# Binder edits against small ribosomal subunit protein uS9

The target is small ribosomal subunit protein uS9.

Target sequence: MTQQQYYYGTGRRKTAIARVRVYNTPGGSTVNGRPIDEVFTVGAWLRQAISPLQVTDLADKVTVVAKTHGGGTAGQAGAFAHGLARALVVMDENYRKPLRAAGLMTRDPRMKESKKYGLKRARKAPQYTKR

Starting binder sequence: QSRMELFQEFMDFFDELFDIAEDGLNFEEMIKAIEEFSSKFDGELKEFLEEMLEKVKKFAEAAEKSGSSSSYYDDIAMYLADMEDNFVEYILRQ

Predicted starting complex, target first:
């Protein structure tokens, strides 16, 4: 059996990651298997997380399922919003402009290159001494 | 049909990698998962997976030298998310 078709987006905020699936059928939003308002219990976090649905007037028209990783809950709310916005653009490109205008499409430039595994000593240019 | 089935296979693959990272970050398990998945493909998709494999091996080497795998979790998760994002952009343009 084929699974229900969905539109996918990844989101990032600091070290938080959200992997977001959007189904074009009415329903609620869940994060890590729980209703979103039980995960993002602080009003500001919840408002941030659902803002892409409000900007596009889709809150009553889609079902959102996401898994989040890393970071704190506040960062995960931002990552969720980012991933949700990107998934909505996949569903309908006409949403790109209003979502971008609301600042929901821009990946944080500080995270553009996650190149460091220098959590240890940071990547230093190694100084080789010829022997 | 190939595009939708390919999309699902890769999404299942990335789910597996994130699970490995969340469940103790066993680099040998992650490397094996990537190698097995890469063996199913040729061309651009195989090159993409081999690039990912090489990067994860570098993480594993760094972790081994440092004696700490857990300190690399954020870097690995962010890298995997970047690679998943690159795949999704690739498949949507096909």

All structures and effects described here are computed predictions, not measurements, and real binding may differ.

## Binder helix 4 and the residues around it

The first mutant carries Y73→D in helix 4 of the binder, where the tyrosine only grazes target H69 and G70. When this edit is applied, contact with the target should weaken relative to the starting design, which remains the incumbent. The model finds no reliable placement for the mutant. A short, charged side chain may be a poor substitute for a ring beside this target loop, though so light a contact explains little.

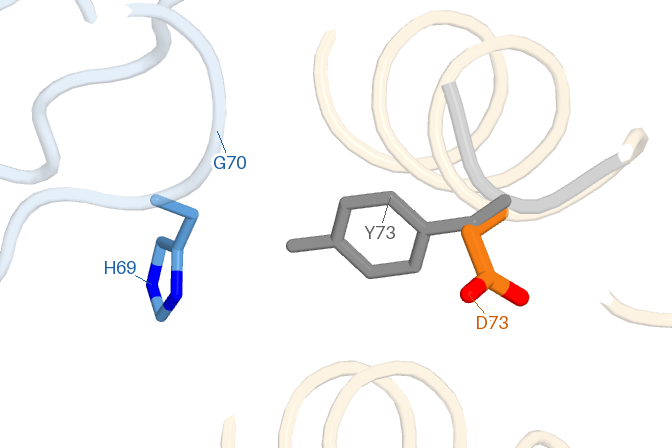
Y73→D near target H69 and G70, with the mutant laid onto the earlier pose; old side chains are gray, new ones orange and target residues blue. Only one of the repeated predictions is pictured each time, with dashes for its possible hydrogen bonds; the discussion ignores those that don't recur across predictions.

Next come F59→I and D85→E. Binder F59, in helix 3, has no lasting target contact, while D85, in helix 4, hydrogen-bonds to target T10 and forms salt bridges with R12 and R86. What the pair does is boost predicted binding greatly, and this mutant becomes the incumbent. The binder repositions, with I59 still making no contact and E85 keeping both salt bridges but not the hydrogen bond. Glutamate's extra reach may suit the arginines, although this mutant cannot separate the edits.

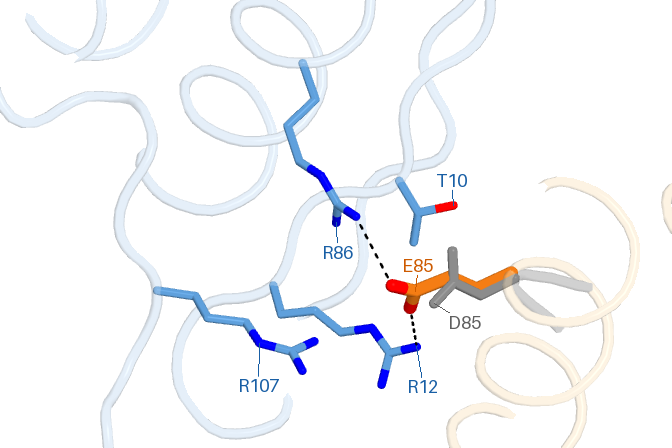
D85→E with target T10, R12, R86 and R107, the old binder laid onto the new pose.

F18→M and E84→N follow. Binder F18, in helix 1, rests against target R19 and H69; E84, in helix 4, packs and hydrogen-bonds with target Y8 and pairs with R19. In silico, these edits should lower affinity sharply, so neither is kept. No dependable pose emerges. Both a flat ring and a negative charge vanish from beside target R19, and either loss could be responsible.

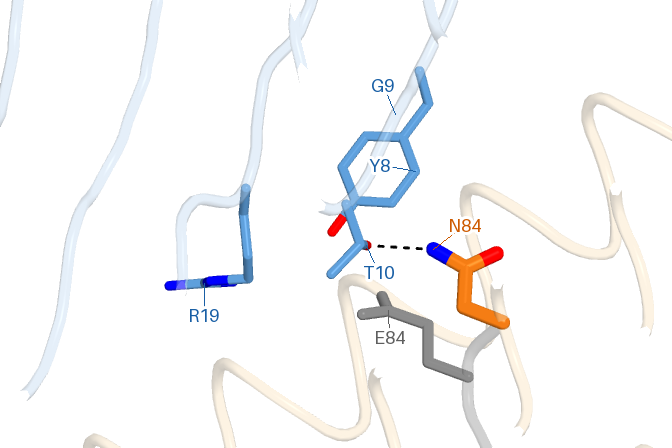
E84→N with target Y8, G9, T10 and R19.

Another mutant combines D42→P, in a binder loop without steady target contact, with E84→A, at the glutamate that engages target Y8 and R19. With these applied, contact should weaken greatly, and the incumbent stands. The binder again has no trustworthy placement. Alanine can supply neither the hydrogen bond nor the salt bridge, a plausible cause, but the proline might also disturb the fold.

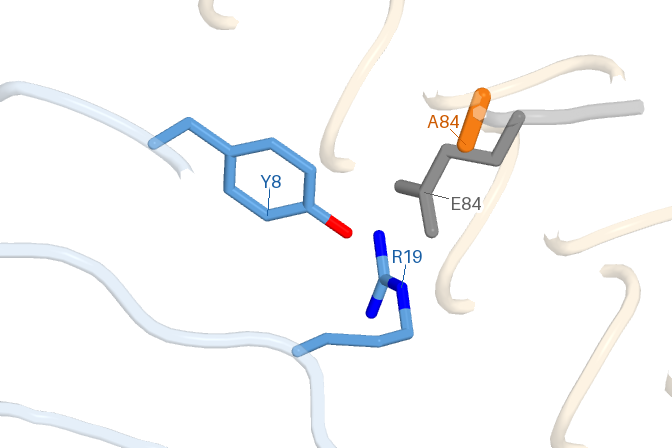
E84→A with target Y8 and R19.

E89→D and Y90→L alter neighbors in helix 4, where binder E89 pairs with target K120 and Y90 leans on target L119. Their expected effect is to reduce binding, and both are dropped. In a shifted pose, D89 holds no contact and L90 merely brushes target Y128. Binder F48 also leaves target L119, and M83 leaves Y117. The shorter side chains may be unable to hold this target loop in place.

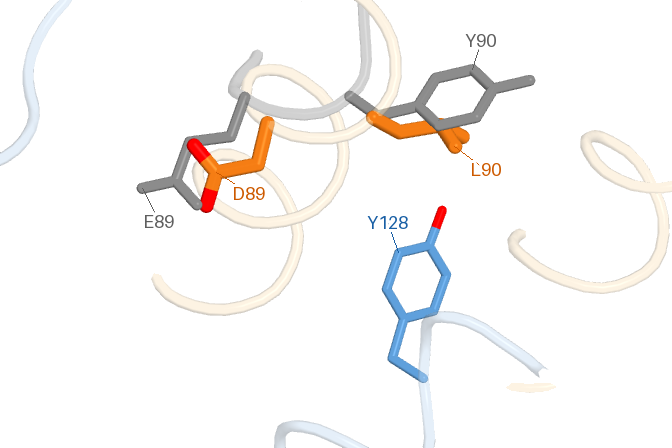
E89→D and Y90→L with target Y128, the old binder laid onto the new pose.

L92→R changes a residue near the end of helix 4 that has no persistent contact with the target. In silico, this edit should raise affinity, and it joins the incumbent. R92 hydrogen-bonds to the backbone of target Y8 and lies against target V90. Arginine probably suits the spot because its long stem can pack on the valine while its tip donates a hydrogen bond, which leucine cannot do.

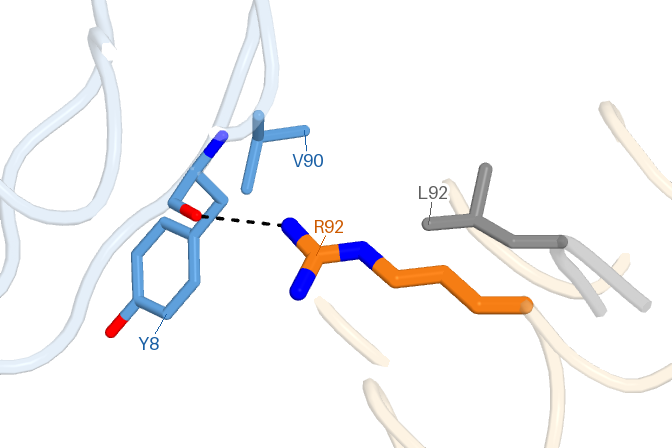
L92→R with target Y8 and V90.

D19→S and E85→G each replace an acid. Binder D19, in helix 1, lightly touches target K67, and E85 now forms salt bridges with target R12, R86 and K115. When both are applied, contact should weaken severely, so the incumbent is retained. The model cannot place the mutant with confidence. Glycine removes the charge facing a basic cluster and tends to loosen helices, making it the likelier cause, though D19→S may contribute.

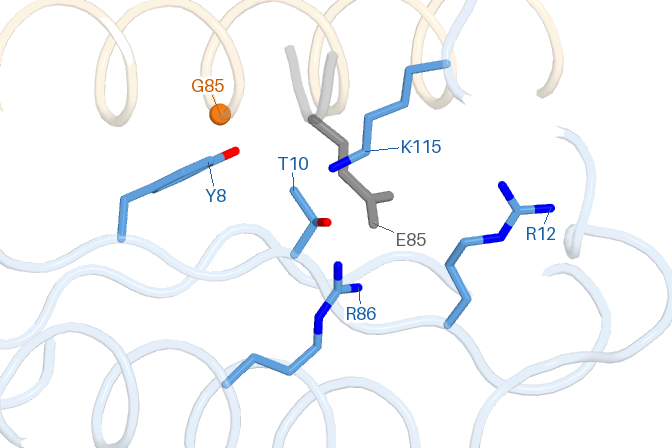
E85→G with target Y8, T10, R12, R86 and K115.

## The target's Y117–L119 loop and arginine cluster

The next edits are F48→Y, in helix 3, where the binder's phenylalanine sits against target L119, and D75→E, in helix 4, at a residue with no stable target contact. What they do, by prediction, is boost binding, and both are carried forward. Y48 covers target G118 as well as L119, while E75 makes no contact. Binder D82 gains a hydrogen bond to target Y117, N86 packs against that same ring, and E85 settles onto target T10. The loop seems better seated, but neither edit can claim the credit alone.

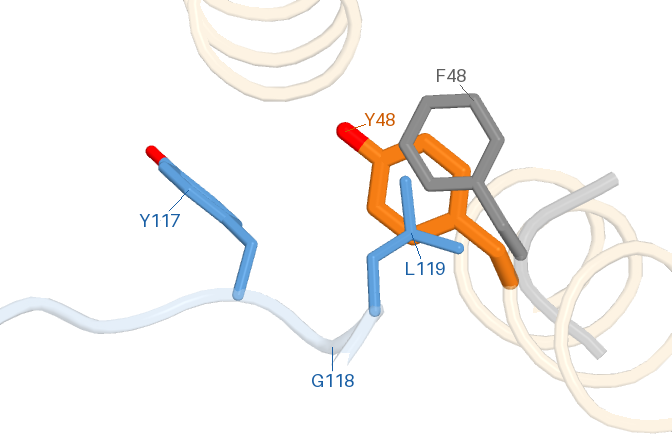
F48→Y with target Y117, G118 and L119.

E85→D restores the starting residue where the binder's glutamate touches target T10 and bridges R12 and R86. In silico, this should lower affinity, and E85 stays. Aspartate keeps only the salt bridge to target R86. Since the charge is unchanged, reach is the likely difference, which suggests that D85→E contributed to the earlier gain.

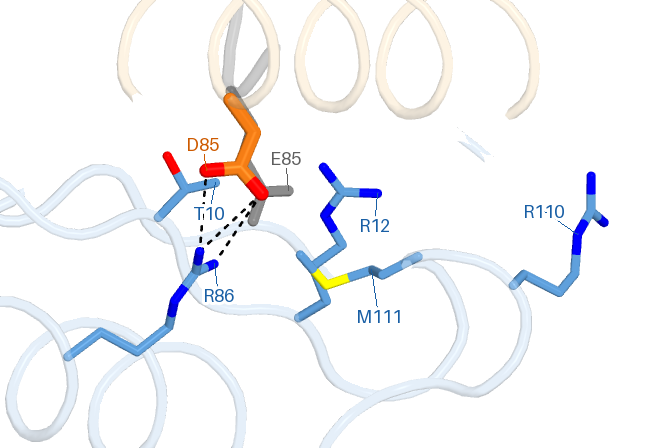
E85→D with target T10, R12, R86, R110 and M111.

## The interface margins

L25→V, in a binder loop, and S69→P, in helix 4, replace residues with no sustained target contact. Once they are applied, contact with the target should weaken, and neither is adopted. The new side chains make no contact either. Elsewhere, binder D82 loses its hydrogen bond to target Y117, E85 leaves T10, and N86 trades the backbone of G118 for that of L119. Binder D19 gains target K67 and L45 gains L119. Any effect appears indirect, and these mixed changes do not clearly explain it.

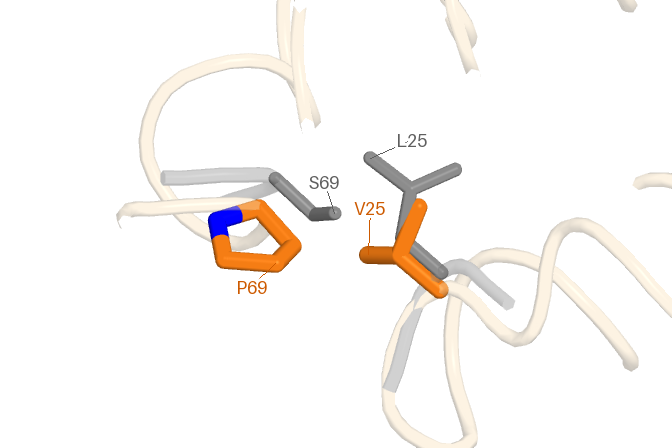
L25→V and S69→P, with no target residue close enough to be drawn.

M4→Q changes a helix 1 residue resting on target Q5, and S66→A a helix 3 residue without regular target contact. What this does is leave predicted binding about as it was, so the incumbent is unchanged. Q4 still rests on target Q5, and A66 contacts nothing on the target. Binder Q8 gains a hydrogen bond to target Y6, and L45 and M83 gain packing on the Y117–L119 loop, while D82 and N86 lose hydrogen bonds there. Position 4 apparently accepts a polar side chain of similar length.

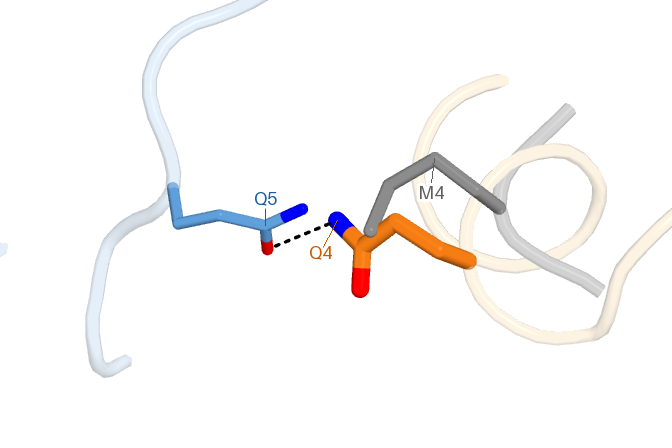
M4→Q with target Q5.

## The target's strand face and flanking loops

E85→R and Y90→R both lie in helix 4. Binder E85 engages target T10, R12 and R86, and Y90 lies on target L119. In silico, the pair should lower affinity greatly, and it is discarded. No convincing pose is found. Charge reversal facing the target's arginines probably causes repulsion, though the loss of the ring at position 90 could add to it.

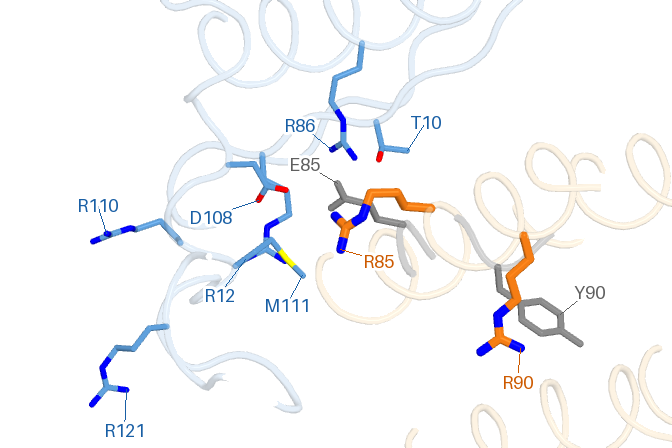
E85→R and Y90→R with target T10, R12, R86, D108, R110, M111 and R121.

M11→W and Y48→L come together. Binder M11, in helix 1, nestles against target Y8, and Y48 covers target G118 and L119. When these are applied, contact should weaken sharply, leaving the incumbent in place. The model settles on no reliable arrangement. Tryptophan may crowd the strand face, or leucine may cover the loop less well than a ring does.

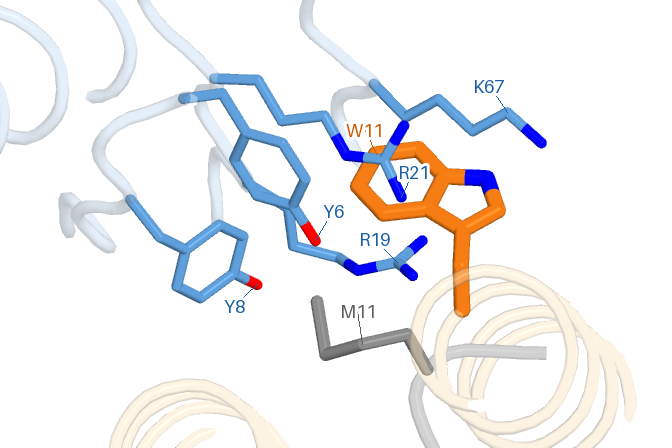
M11→W with target Y6, Y8, R19, R21 and K67.

R92→W replaces the binder arginine that bonds to the backbone of target Y8 and touches V90. Its expected effect is a large reduction in binding, so R92 stays. W92 finds no steady partner and the binder shifts. Binder M4 leaves target Q5, E51 loses its hydrogen bond to the G118 backbone, and D82 loses its bond to Y117. A rigid ring seems unable to reproduce arginine's flexible reach.

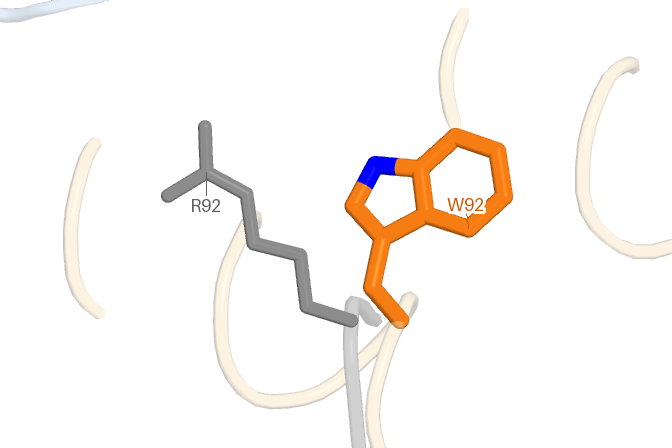
R92→W, with the old binder laid onto the new pose and no target residue close enough to be drawn.

Y48→F and R92→H alter the binder's contacts with target G118 and L119, and with target Y8 and V90, respectively. In silico, they should lower affinity steeply, and neither is kept. F48 still covers both loop residues, but H92 holds no contact. The pose moves, separating binder M4 from target Q5 and D82 from Y117. The resemblance to R92→W points toward position 92, without clearing the lost hydroxyl at 48.

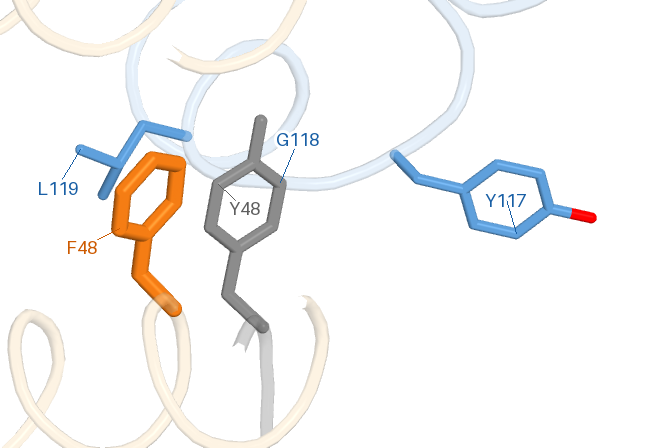
Y48→F with target Y117, G118 and L119.

M11→F is paired with Y73→D. Binder M11 touches target Y8, and in this incumbent Y73 lies against target G70 and hydrogen-bonds to its backbone. With both applied, contact should weaken greatly, and the incumbent holds. F11 spreads across target Y8, R19 and R21, and binder M78 gains target I17, but D73 has no partner. Contacts with target Q5, T10 and Y117 are also lost. Y73→D was unfavorable alone, so the phenylalanine's own effect remains uncertain.

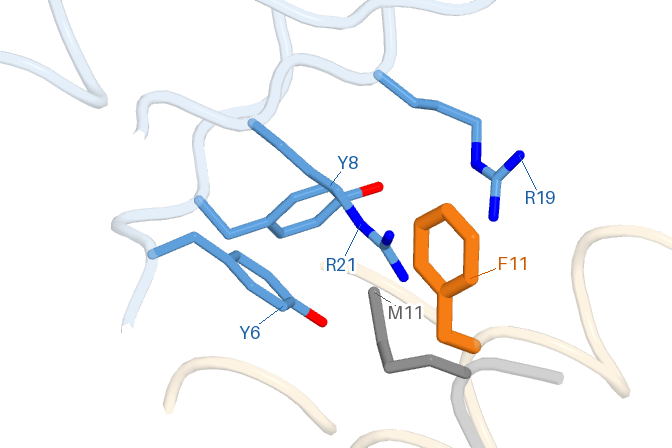
M11→F with target Y6, Y8, R19 and R21.

E22→P changes a helix 1 residue that hydrogen-bonds to target H69, and E84→Q changes the acid bonded to target Y8 and R19. What they do is reduce predicted binding, and both are set aside. In the shifted pose, P22 makes no contact, Q84 merely packs on target Y8, and R92 loses its backbone hydrogen bond. New contacts from binder D19 to target K67 and M78 to I17 evidently do not compensate. Charge at 84 probably matters, but proline could also distort helix 1.

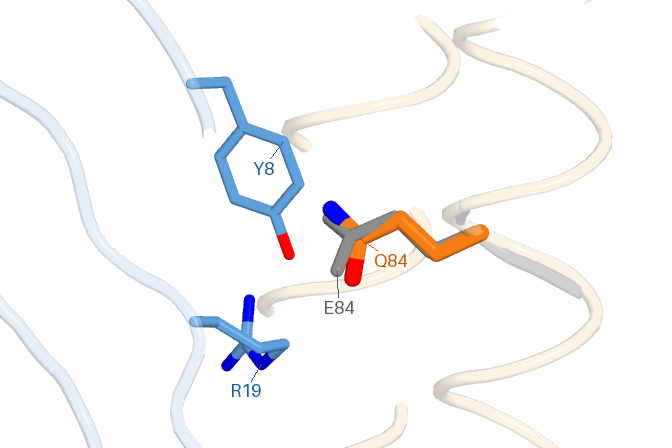
E84→Q with target Y8 and R19, the old binder laid onto the new pose.

Y48→E replaces the binder ring lying over target G118 and L119. In silico, this should lower affinity greatly, so Y48 remains. The pose shifts and E48 touches target Y117 instead, while binder E51 and D82 lose their hydrogen bonds to the loop. Binder D19 gains target K67, and E85 hydrogen-bonds to T10 instead of packing there. Although the target is rich in basic residues, this patch seems to need a broad, uncharged surface.

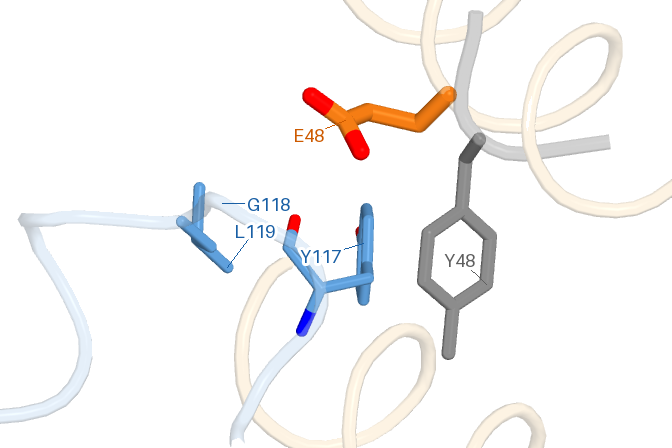
Y48→E with target Y117, G118 and L119.

E9→S, in helix 1, and S69→P, in helix 4, affect binder residues with no lasting target contact. When they are applied, contact should persist essentially unchanged, and the incumbent is kept. Neither new residue engages the target, though binder Y79 gains packing on target Y117. Proline appears tolerable at 69 here, hinting that L25→V lay behind the earlier decline.

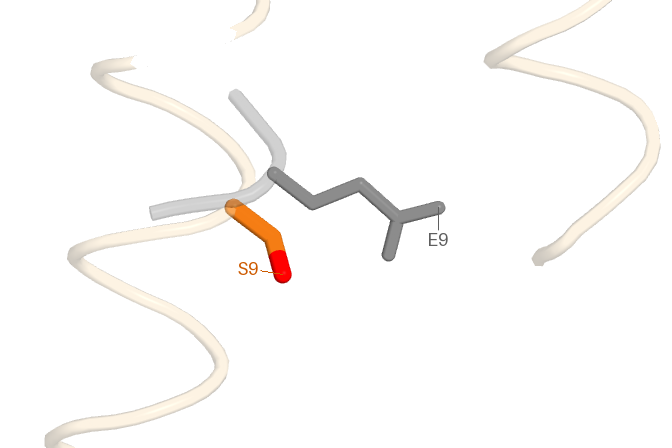
E9→S, with no target residue close enough to be drawn.

## What the target wants from a binder

The best design carries F48→Y, F59→I, D75→E, D85→E and L92→R. It is predicted to bind far better than the start, with a confidently modelled interface.

Final binder sequence: QSRMELFQEFMDFFDELFDIAEDGLNFEEMIKAIEEFSSKFDGELKEYLEEMLEKVKKIAEAAEKSGSSSSYYDEIAMYLADMEENFVEYIRRQ

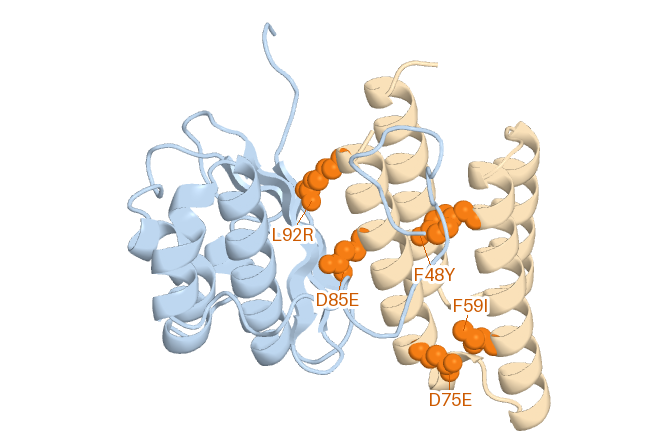
The final complex, with the target pale blue, the binder pale orange and side chains that differ from the start as orange spheres.

The predictions favor acids facing the target's arginines. Binder position 85 prefers glutamate, long enough to reach both target R12 and R86. E84 links target Y8 and R19, and every mutant replacing it fares worse, though always alongside another edit. Binder D15 pairs with target R19 and R21, and D82 with R12 and R110, but neither is tested.

The predictions also favor an aromatic ring at binder position 48 over target G118 and L119, tyrosine at 73 beside G70, and arginine at 92, reaching target V90 and the Y8 backbone. Binder M11, F18 and Y90 supply further packing, with support only from paired edits.

The changes to avoid, by these predictions, are shortening or removing the acid at 85, reversing its charge, neutralizing 84, putting acids in place of the rings at 48 and 73, and substituting a ring for R92.